# A nanobody against a MerR-type helix-turn-helix protein

The target is a *Peptoniphilus* protein containing a MerR-type helix-turn-helix domain, and the sequence used may represent just one domain of it. The site spans several helices and their connecting loops, mixing aromatic and aliphatic side chains with charged ones.

Target sequence: MKTLFTREELAARWGYNKSSIQRLEEEGVIHRVKGLVGCKYSLREIEEIENLGRSDFEEVNFIKYQKLENEKDYWKNEYLKLRNAISQSANDLVKVLAEGGLVNEN

Starting nanobody: QVQLAESGGGLVQPGGSLRLSCSASGGGDIFLRMGWYRQAPGKQRELVASIRMLGEPYTNYADSVKGRFTISRDNVEKRVYLEMNNLKPEDTAVYYCNAFSPRRDYWGQGTQVTVSS

Folding the sequences together gives this model.
């Protein structure tokens, strides 16, 4: 059973040219298998992409997309929390220095 | 830029047949699924039929058209066809070609199908 495809073989399987496959890889739609010589793609990932074309699989993709958006929003919010905490700490330090009148403390 | 062009609509008597065709041009994307939706005046756009474009063909039909309509594809030319048989007045609508890619949906401009005596 063939489990790895070259870019040329995948292009032939799908009826597109190699540049179309390269564009999909550049956009992160499909990924080459790491640690192999040349541009090889796994049958598992190829079949996953093909199955996105079924209408019932469209609902699964929407669920996956929504989960990724939620994770993105979570990490964005965690970043904002950290940035605000750093900003508040810097502001507090400025207040301490201003209130202390720049007195040296040995 | 991807463009979808529909053809084959028109006026037909009840019980008649039509064959819709849709072709994709412009390049720059791949299609995972293509199909047909329709919208009658005052109603929501609804799926009529769809077919998987990559891998073995997998088709889906609205219940109202099963046994009367047949979707098929030409994967080399990136075309899809809808054979509509035993047409009824309730099939009257604008029929839209749709192509689904990993990035977004594409829609044609629509072709009118009218079933009337």
């Amino acid at each position: 059973m063939k489990t790895l495809f070259t870019r040329e073989e995948l292009a032939a399987r799908w009826g597109y040219n190699k540049s179309s496959i390269q564009r999909l890889e550049e956009e992160g739609v499909i990924h080459r298998v790491k640690g192999l010589v040349g541009c090889k793609y796994s049958l598992r990932e190829i079949e996953e992409i093909e199955n996105l074309g079924r209408s019932d699989f469209e609902e699964v993709n929407f669920i996956k997309y929504q989960k990724l958006e939620n994770e993105k929003d979570y990490w964005k919010n965690e970043y904002l929390k950290l940035r605000n905490a750093i900003s508040q700490s810097a502001n507090d330090l400025v207040k301490v220095l201003a209130e202390g009148g720049l007195v040296n403390e040995n | 830029q991807v463009q979808l062009a529909e053809s084959g609509g028109g006026l037909v008597q009840p019980g008649g047949s039509l064959r819709l065709s849709c072709s994709a041009s412009g390049g720059g994307d791949i299609f995972l699924r293509m199909g047909w939706y329709r919208q009658a005046p005052g109603k929501q756009r609804e799926l009529v039929a769809s077919i998987r474009m990559l891998g073995e063909p997998y088709t889906n039909y609205a219940d109202s058209v099963k046994g009367r309509f047949t979707i098929s594809r030409d994967n080399v030319e990136k075309r899809v066809y809808l054979e509509m048989n035993n047409l009824k007045p309730e099939d009257t609508a604008v029929y839209y070609c749709n192509a689904f890619s990993p990035r977004r949906d594409y829609w044609g401009q629509g072709t009118q199908v009218t079933v009337s005596s």

Residues are numbered sequentially along each chain, without an antibody numbering scheme. Every structure and binding effect described here is predicted by computation, not measured. Each round edits the reference, meaning the best design so far, and is judged against it.

## The CDR1 and CDR2 contacts

Round 1 makes p.Tyr58Lys in CDR2, where the tyrosine rests against target Arg54. The variant is a poorer predicted binder, and the reference stays. No reliable pose emerges, but a lysine beside an arginine plausibly brings repulsion.

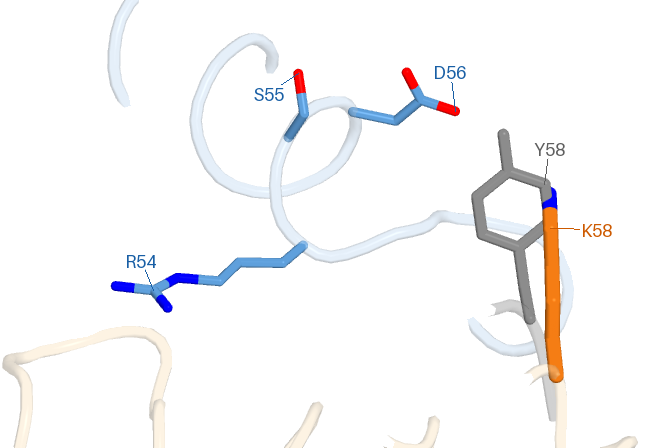
The p.Tyr58Lys edit by target Arg54, Ser55 and Asp56, with the old side chain gray, the new one orange and target residues blue. Throughout, dashed lines are the polar contacts of just the one model drawn; the discussion ignores those that don't recur across predictions.

Round 2 combines p.Phe31Ser/p.Leu54Phe/p.Tyr58Phe. The backbone of Phe31 hydrogen-bonds to target Tyr16, Leu54 lies against target Trp14 and Glu50, and Tyr58 meets target Arg54. The modelled interaction gets much weaker. The pose is uncertain, and no single edit can be blamed.

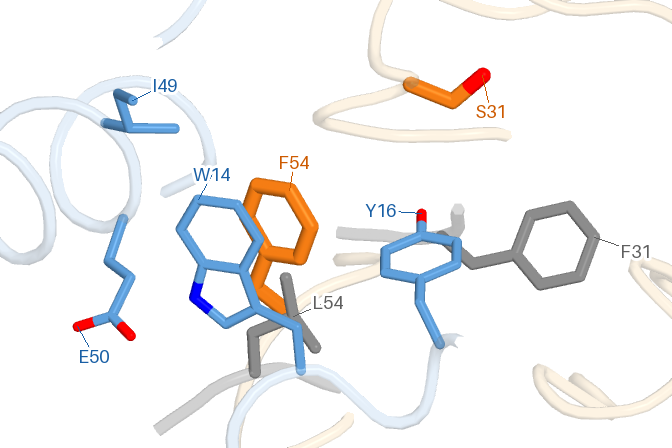
The p.Phe31Ser/p.Leu54Phe edits near target Trp14, Tyr16, Ile49 and Glu50.

Round 3 tries p.Asp29Phe, at a CDR1 residue that only grazes target Tyr16. This is computed to be strongly unfavorable. The variant has no dependable placement, and so slight an original contact does not explain the loss.

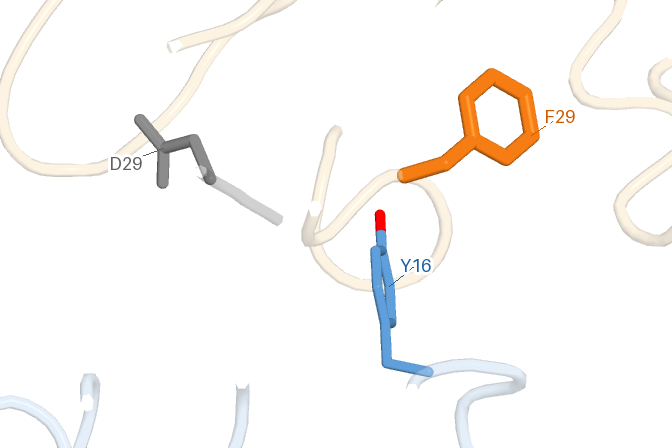
The p.Asp29Phe edit beside target Tyr16, overlaid on the earlier design's pose.

In round 4, p.Leu54Met alone replaces the leucine lying against target Trp14 and Glu50. It is predicted to impair binding severely, and the pose becomes unreliable. Methionine is also hydrophobic, so leucine's compact, branched shape probably matters.

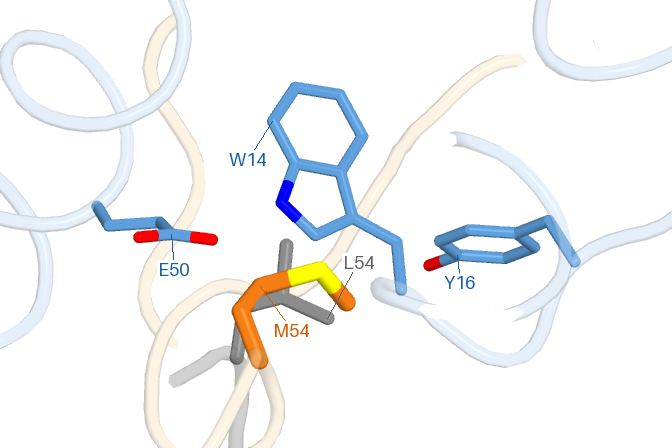
The p.Leu54Met edit among target Trp14, Tyr16 and Glu50.

Round 5 pairs p.Gly28Asp/p.Phe100Tyr. Gly28 brushes target Arg23, while Phe100 in CDR3 skims target Leu52 and Glu58. The pair is inferior by the score. Both edits add polar groups, but without a trustworthy pose the cause stays open.

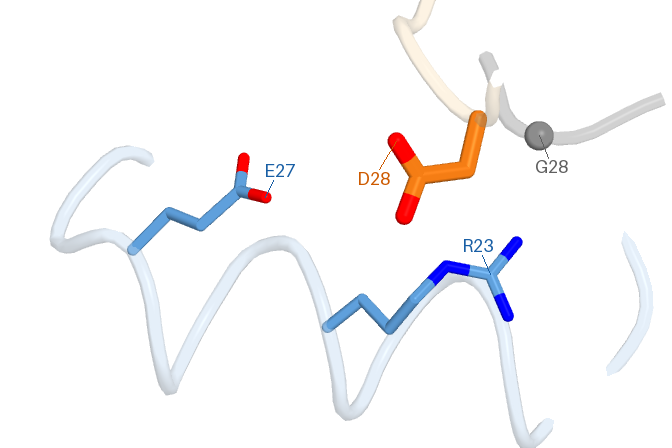
The p.Gly28Asp edit near target Arg23 and Glu27.

Round 6 applies p.Leu54Arg/p.Tyr58Asn, replacing the leucine at target Trp14 and Glu50 and the tyrosine at target Arg54. The modelled interaction gets weaker, with no settled pose. Any attraction between the new arginine and Glu50 seems insufficient to offset the loss of two packing side chains.

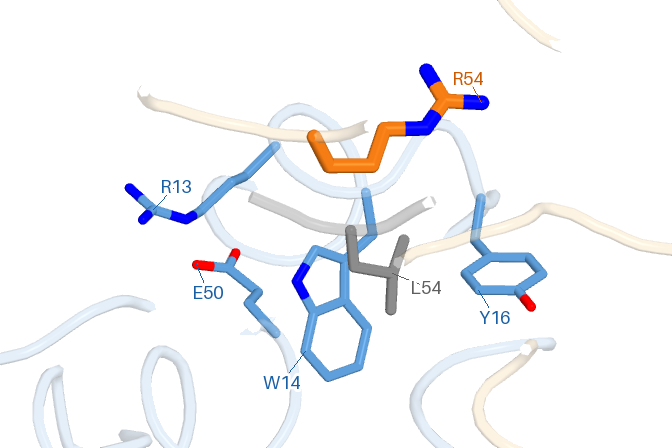
The p.Leu54Arg edit with target Arg13, Trp14, Tyr16 and Glu50.

Round 7 makes p.Arg52Asn/p.Leu54Thr/p.Tyr58Leu. Besides the same two positions, it changes Arg52, which hydrogen-bonds to target Asn51 and touches target Gly53. The result is a poorer predicted binder. It cannot be placed with confidence, though smaller side chains may leave this surface underfilled.

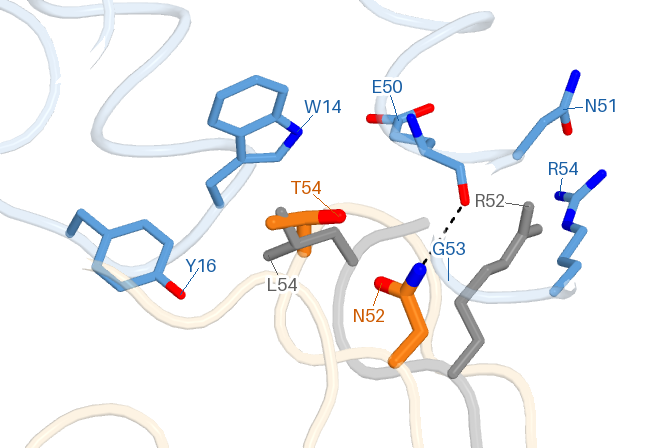
The p.Arg52Asn/p.Leu54Thr edits facing target Trp14, Glu50, Asn51 and Gly53.

## The charged flank and the aromatic patch

Round 8 reverses a charge with p.Arg33Glu. This CDR1 arginine touches target Gly53 and forms a salt bridge with target Glu58. Predicted binding is essentially unchanged, and the reference is retained. In a shifted pose, Glu33 hydrogen-bonds to the backbone of target Arg54, and binder Asn98 also bonds to that residue, while binder Leu32 leaves target Leu52. The new bonds may compensate for what is lost.

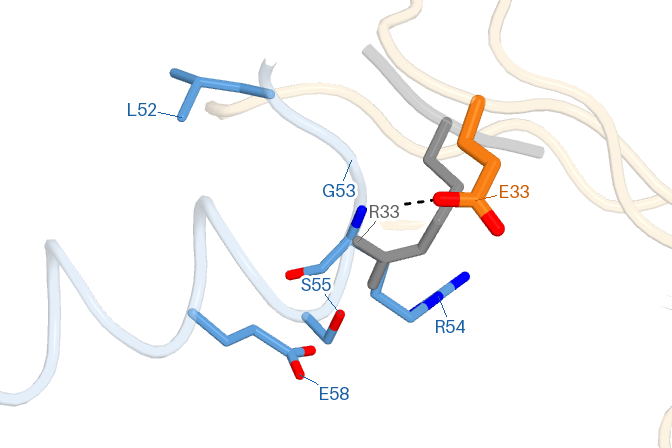
The p.Arg33Glu edit near target Gly53, Arg54 and Glu58.

Round 9 brings p.Gly28Phe/p.Ile30Leu/p.Arg52Ile. Gly28 scarcely reaches target Arg23, Ile30 nestles among target Trp14, Tyr16 and Leu24, and Arg52 meets target Asn51 and Gly53. The set is predicted to improve binding and becomes the reference. Phe28 spreads across target Tyr16, Ser20, Arg23 and Leu24, Leu30 keeps its predecessor's partners, and Ile52 lies along target Gly53 and Arg54. Binder Asp29 gains a backbone hydrogen bond to Tyr16, while binder Pro102 loosens from target Val29. Greater nonpolar burial is a likely reason, though the edits share the credit.

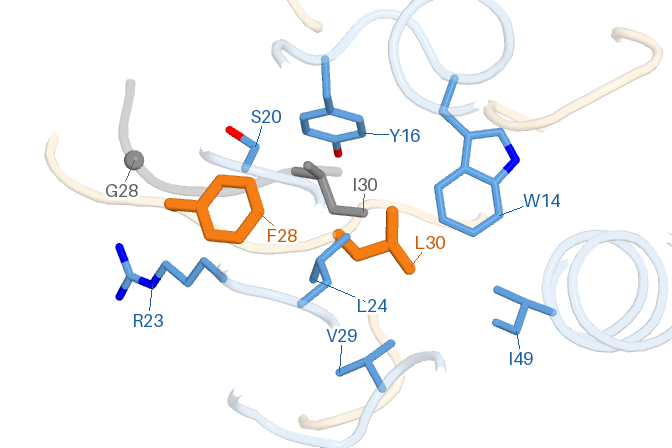
The p.Gly28Phe/p.Ile30Leu edits against target Trp14, Tyr16, Ser20, Arg23 and Leu24.

Round 10 joins p.Tyr58Asp/p.Pro102Leu. Tyr58 leans on target Arg54, and Pro102 in CDR3 lightly touches target Val29, Asn61 and Tyr65. The pair is superior by the score and is carried forward. Asp58 forms a salt bridge with Arg54, while Leu102 settles against Val29 and makes a backbone hydrogen bond to target Lys64. The pose shifts, bringing binder Asp29 onto target Tyr16 and Ser20 as Phe28 loses much of its packing. Charge pairing and added hydrophobic contact could each contribute.

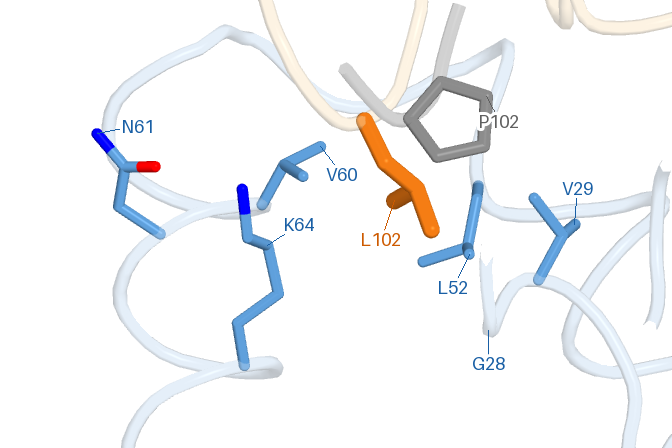
The p.Pro102Leu edit near target Val29, Val60, Asn61 and Lys64.

Round 11 makes p.Asp29Gly/p.Arg33Gly/p.Phe100Val. In the reference, Asp29 touches target Tyr16, hydrogen-bonds to target Ser20 and pairs with target Arg23. Arg33 bonds to the target backbone at Gly53 and Ser55, and Phe100 contacts target Phe57 and Val60. The combination is computed to be unfavorable and is dropped. Gly29 makes just a backbone bond to Tyr16, Gly33 has no lasting contact, and Val100 merely grazes target Lys64. Phe28 recovers its packing as the pose moves, apparently too little to make up for the trimmed side chains.

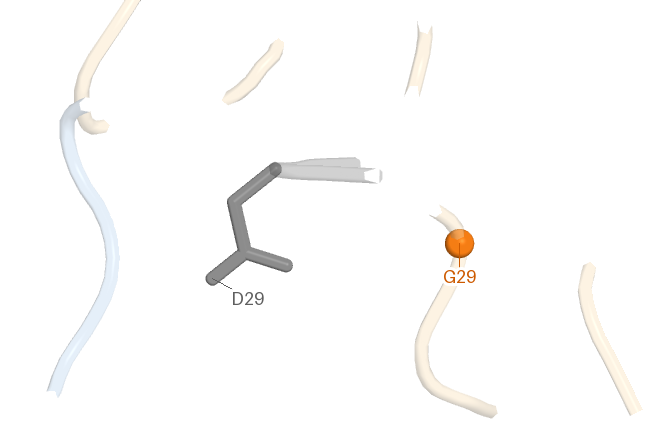
The p.Asp29Gly edit, with the old binder laid onto the new pose and no target residue close enough to draw.

Round 12 makes p.Asp58Lys at the salt bridge with target Arg54. The variant is far inferior by the score, so Asp58 stays. Lys58 still touches Arg54, but now sets one positive charge beside another. Together with round 1, this suggests that charge matters here.

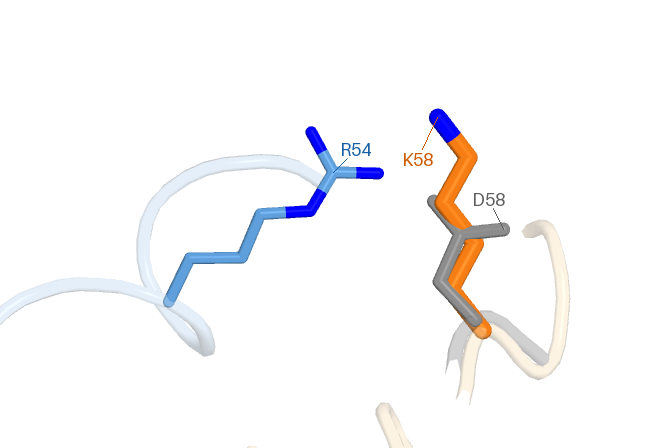
The p.Asp58Lys edit beside target Arg54.

Round 13 introduces p.Phe31Lys, where the phenylalanine by now has no persistent target contact. The modelled interaction gets stronger, and this design becomes the reference. Lys31 hydrogen-bonds through its backbone to target Tyr16. The pose shifts, returning Phe28 to target Ser20, Arg23 and Leu24, while Asp29 gives up packing on Tyr16 and its hold on Ser20. The lysine side chain has no evident partner, so the benefit may come from how CDR1 is seated.

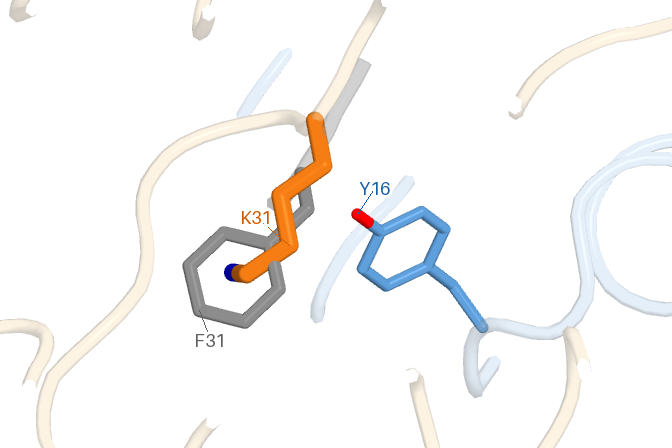
The p.Phe31Lys edit beside target Tyr16.

## The nonpolar side chains across the interface

Round 14 makes p.Leu54Tyr, again at the contact with target Trp14 and Glu50. This gives a much poorer predicted binder with no credible pose. The ring probably fits badly, consistent with a site selective for leucine's shape.

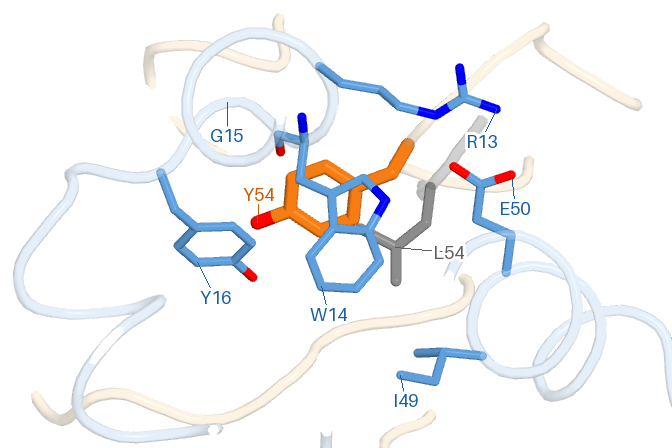
The p.Leu54Tyr edit near target Trp14, Tyr16 and Glu50, overlaid on the earlier design's pose.

Round 15 combines p.Leu54Phe/p.Glu56Lys/p.Leu102Arg. Leu54 contacts target Trp14 and Glu50, the Glu56 backbone bonds to target Arg54, and Leu102 covers target Val29. The set is computed to be highly unfavorable, and its placement is uncertain. Losing Leu54 might suffice, although added positive charge near target Arg54 and Lys64 could also hurt.

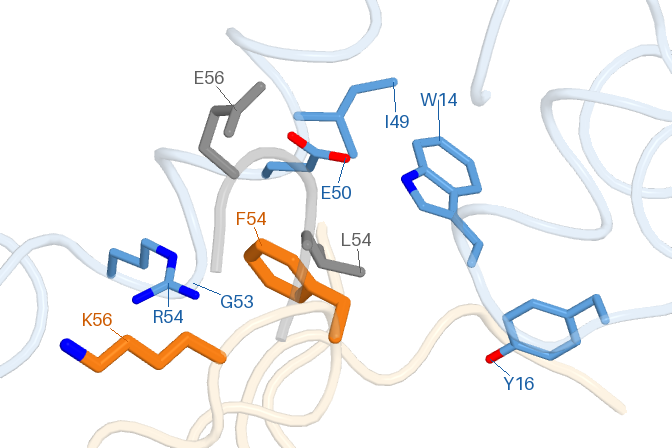
The p.Leu54Phe/p.Glu56Lys edits near target Trp14, Glu50, Gly53 and Arg54.

Round 16 pairs p.Leu30Trp/p.Phe100Gln. Leu30 sits among target Trp14, Tyr16 and Leu24, and Phe100 now rests on target Gly53 and Glu58. The pair is predicted to impair binding greatly. Trp30 keeps Tyr16 and Leu24 and reaches target Val29 and Ile49, but loses Trp14, while Gln100 finds no stable partner. Either an oversized ring at position 30 or lost packing at position 100 could be responsible.

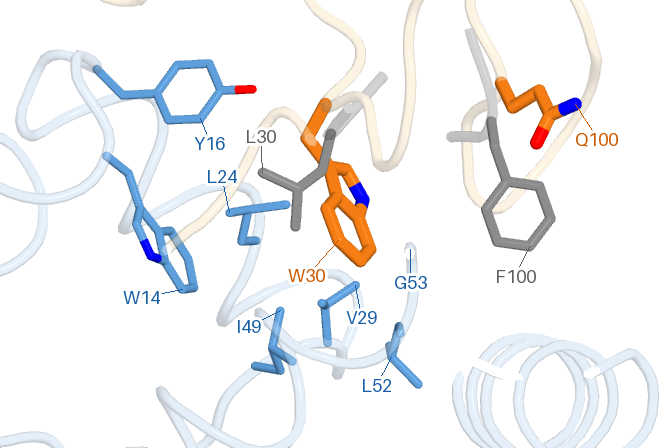
The p.Leu30Trp/p.Phe100Gln edits with target Trp14, Tyr16, Leu24, Val29, Ile49 and Gly53.

Round 17 makes p.Ile52Ser, changing the side chain that lies along target Gly53 and Arg54. The modelled interaction gets far weaker, and the reference stands. No pose is well supported, but serine is presumably too small and polar to cover this stretch.

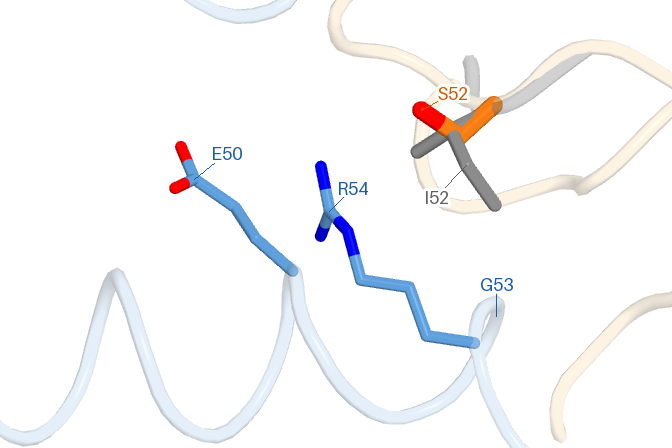
The p.Ile52Ser edit near target Glu50, Gly53 and Arg54, overlaid on the earlier design's pose.

## The whole interface

The best design comes from round 13 and carries p.Gly28Phe/p.Ile30Leu/p.Phe31Lys/p.Arg52Ile/p.Tyr58Asp/p.Pro102Leu. It is a far better predicted binder than the starting nanobody, although its interface is modelled with only moderate confidence.

Final nanobody: QVQLAESGGGLVQPGGSLRLSCSASGGFDLKLRMGWYRQAPGKQRELVASIIMLGEPDTNYADSVKGRFTISRDNVEKRVYLEMNNLKPEDTAVYYCNAFSLRRDYWGQGTQVTVSS

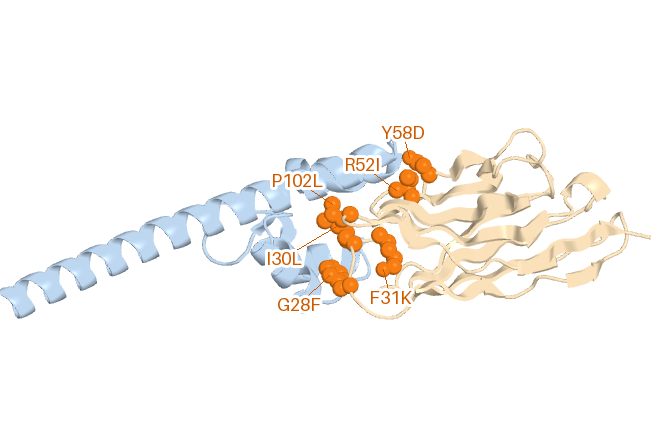
The final complex, with the target pale blue, the binder pale orange and side chains that differ from the start as orange spheres.

The predictions favor nonpolar cover for target Trp14, Tyr16 and Leu24, supplied by binder Phe28 and Leu30, with Leu54 against target Trp14 and Glu50. Along target Gly53 and Arg54, they favor isoleucine at binder position 52 and an acidic side chain at 58. Lysine is preferred to phenylalanine at 31, probably for indirect reasons.

In CDR3, Phe100 lies on target Gly53 and Glu58, and Leu102 on target Val29, though neither position is tested alone, nor are 28 and 30. Binder Arg103 pairs with target Glu27, and framework Asn75 and Lys78 bond to the backbone of target Trp14, all untested by edits.

The predictions argue against replacing binder Leu54, even with methionine, and against lysine at 58, serine at 52 or phenylalanine at 29.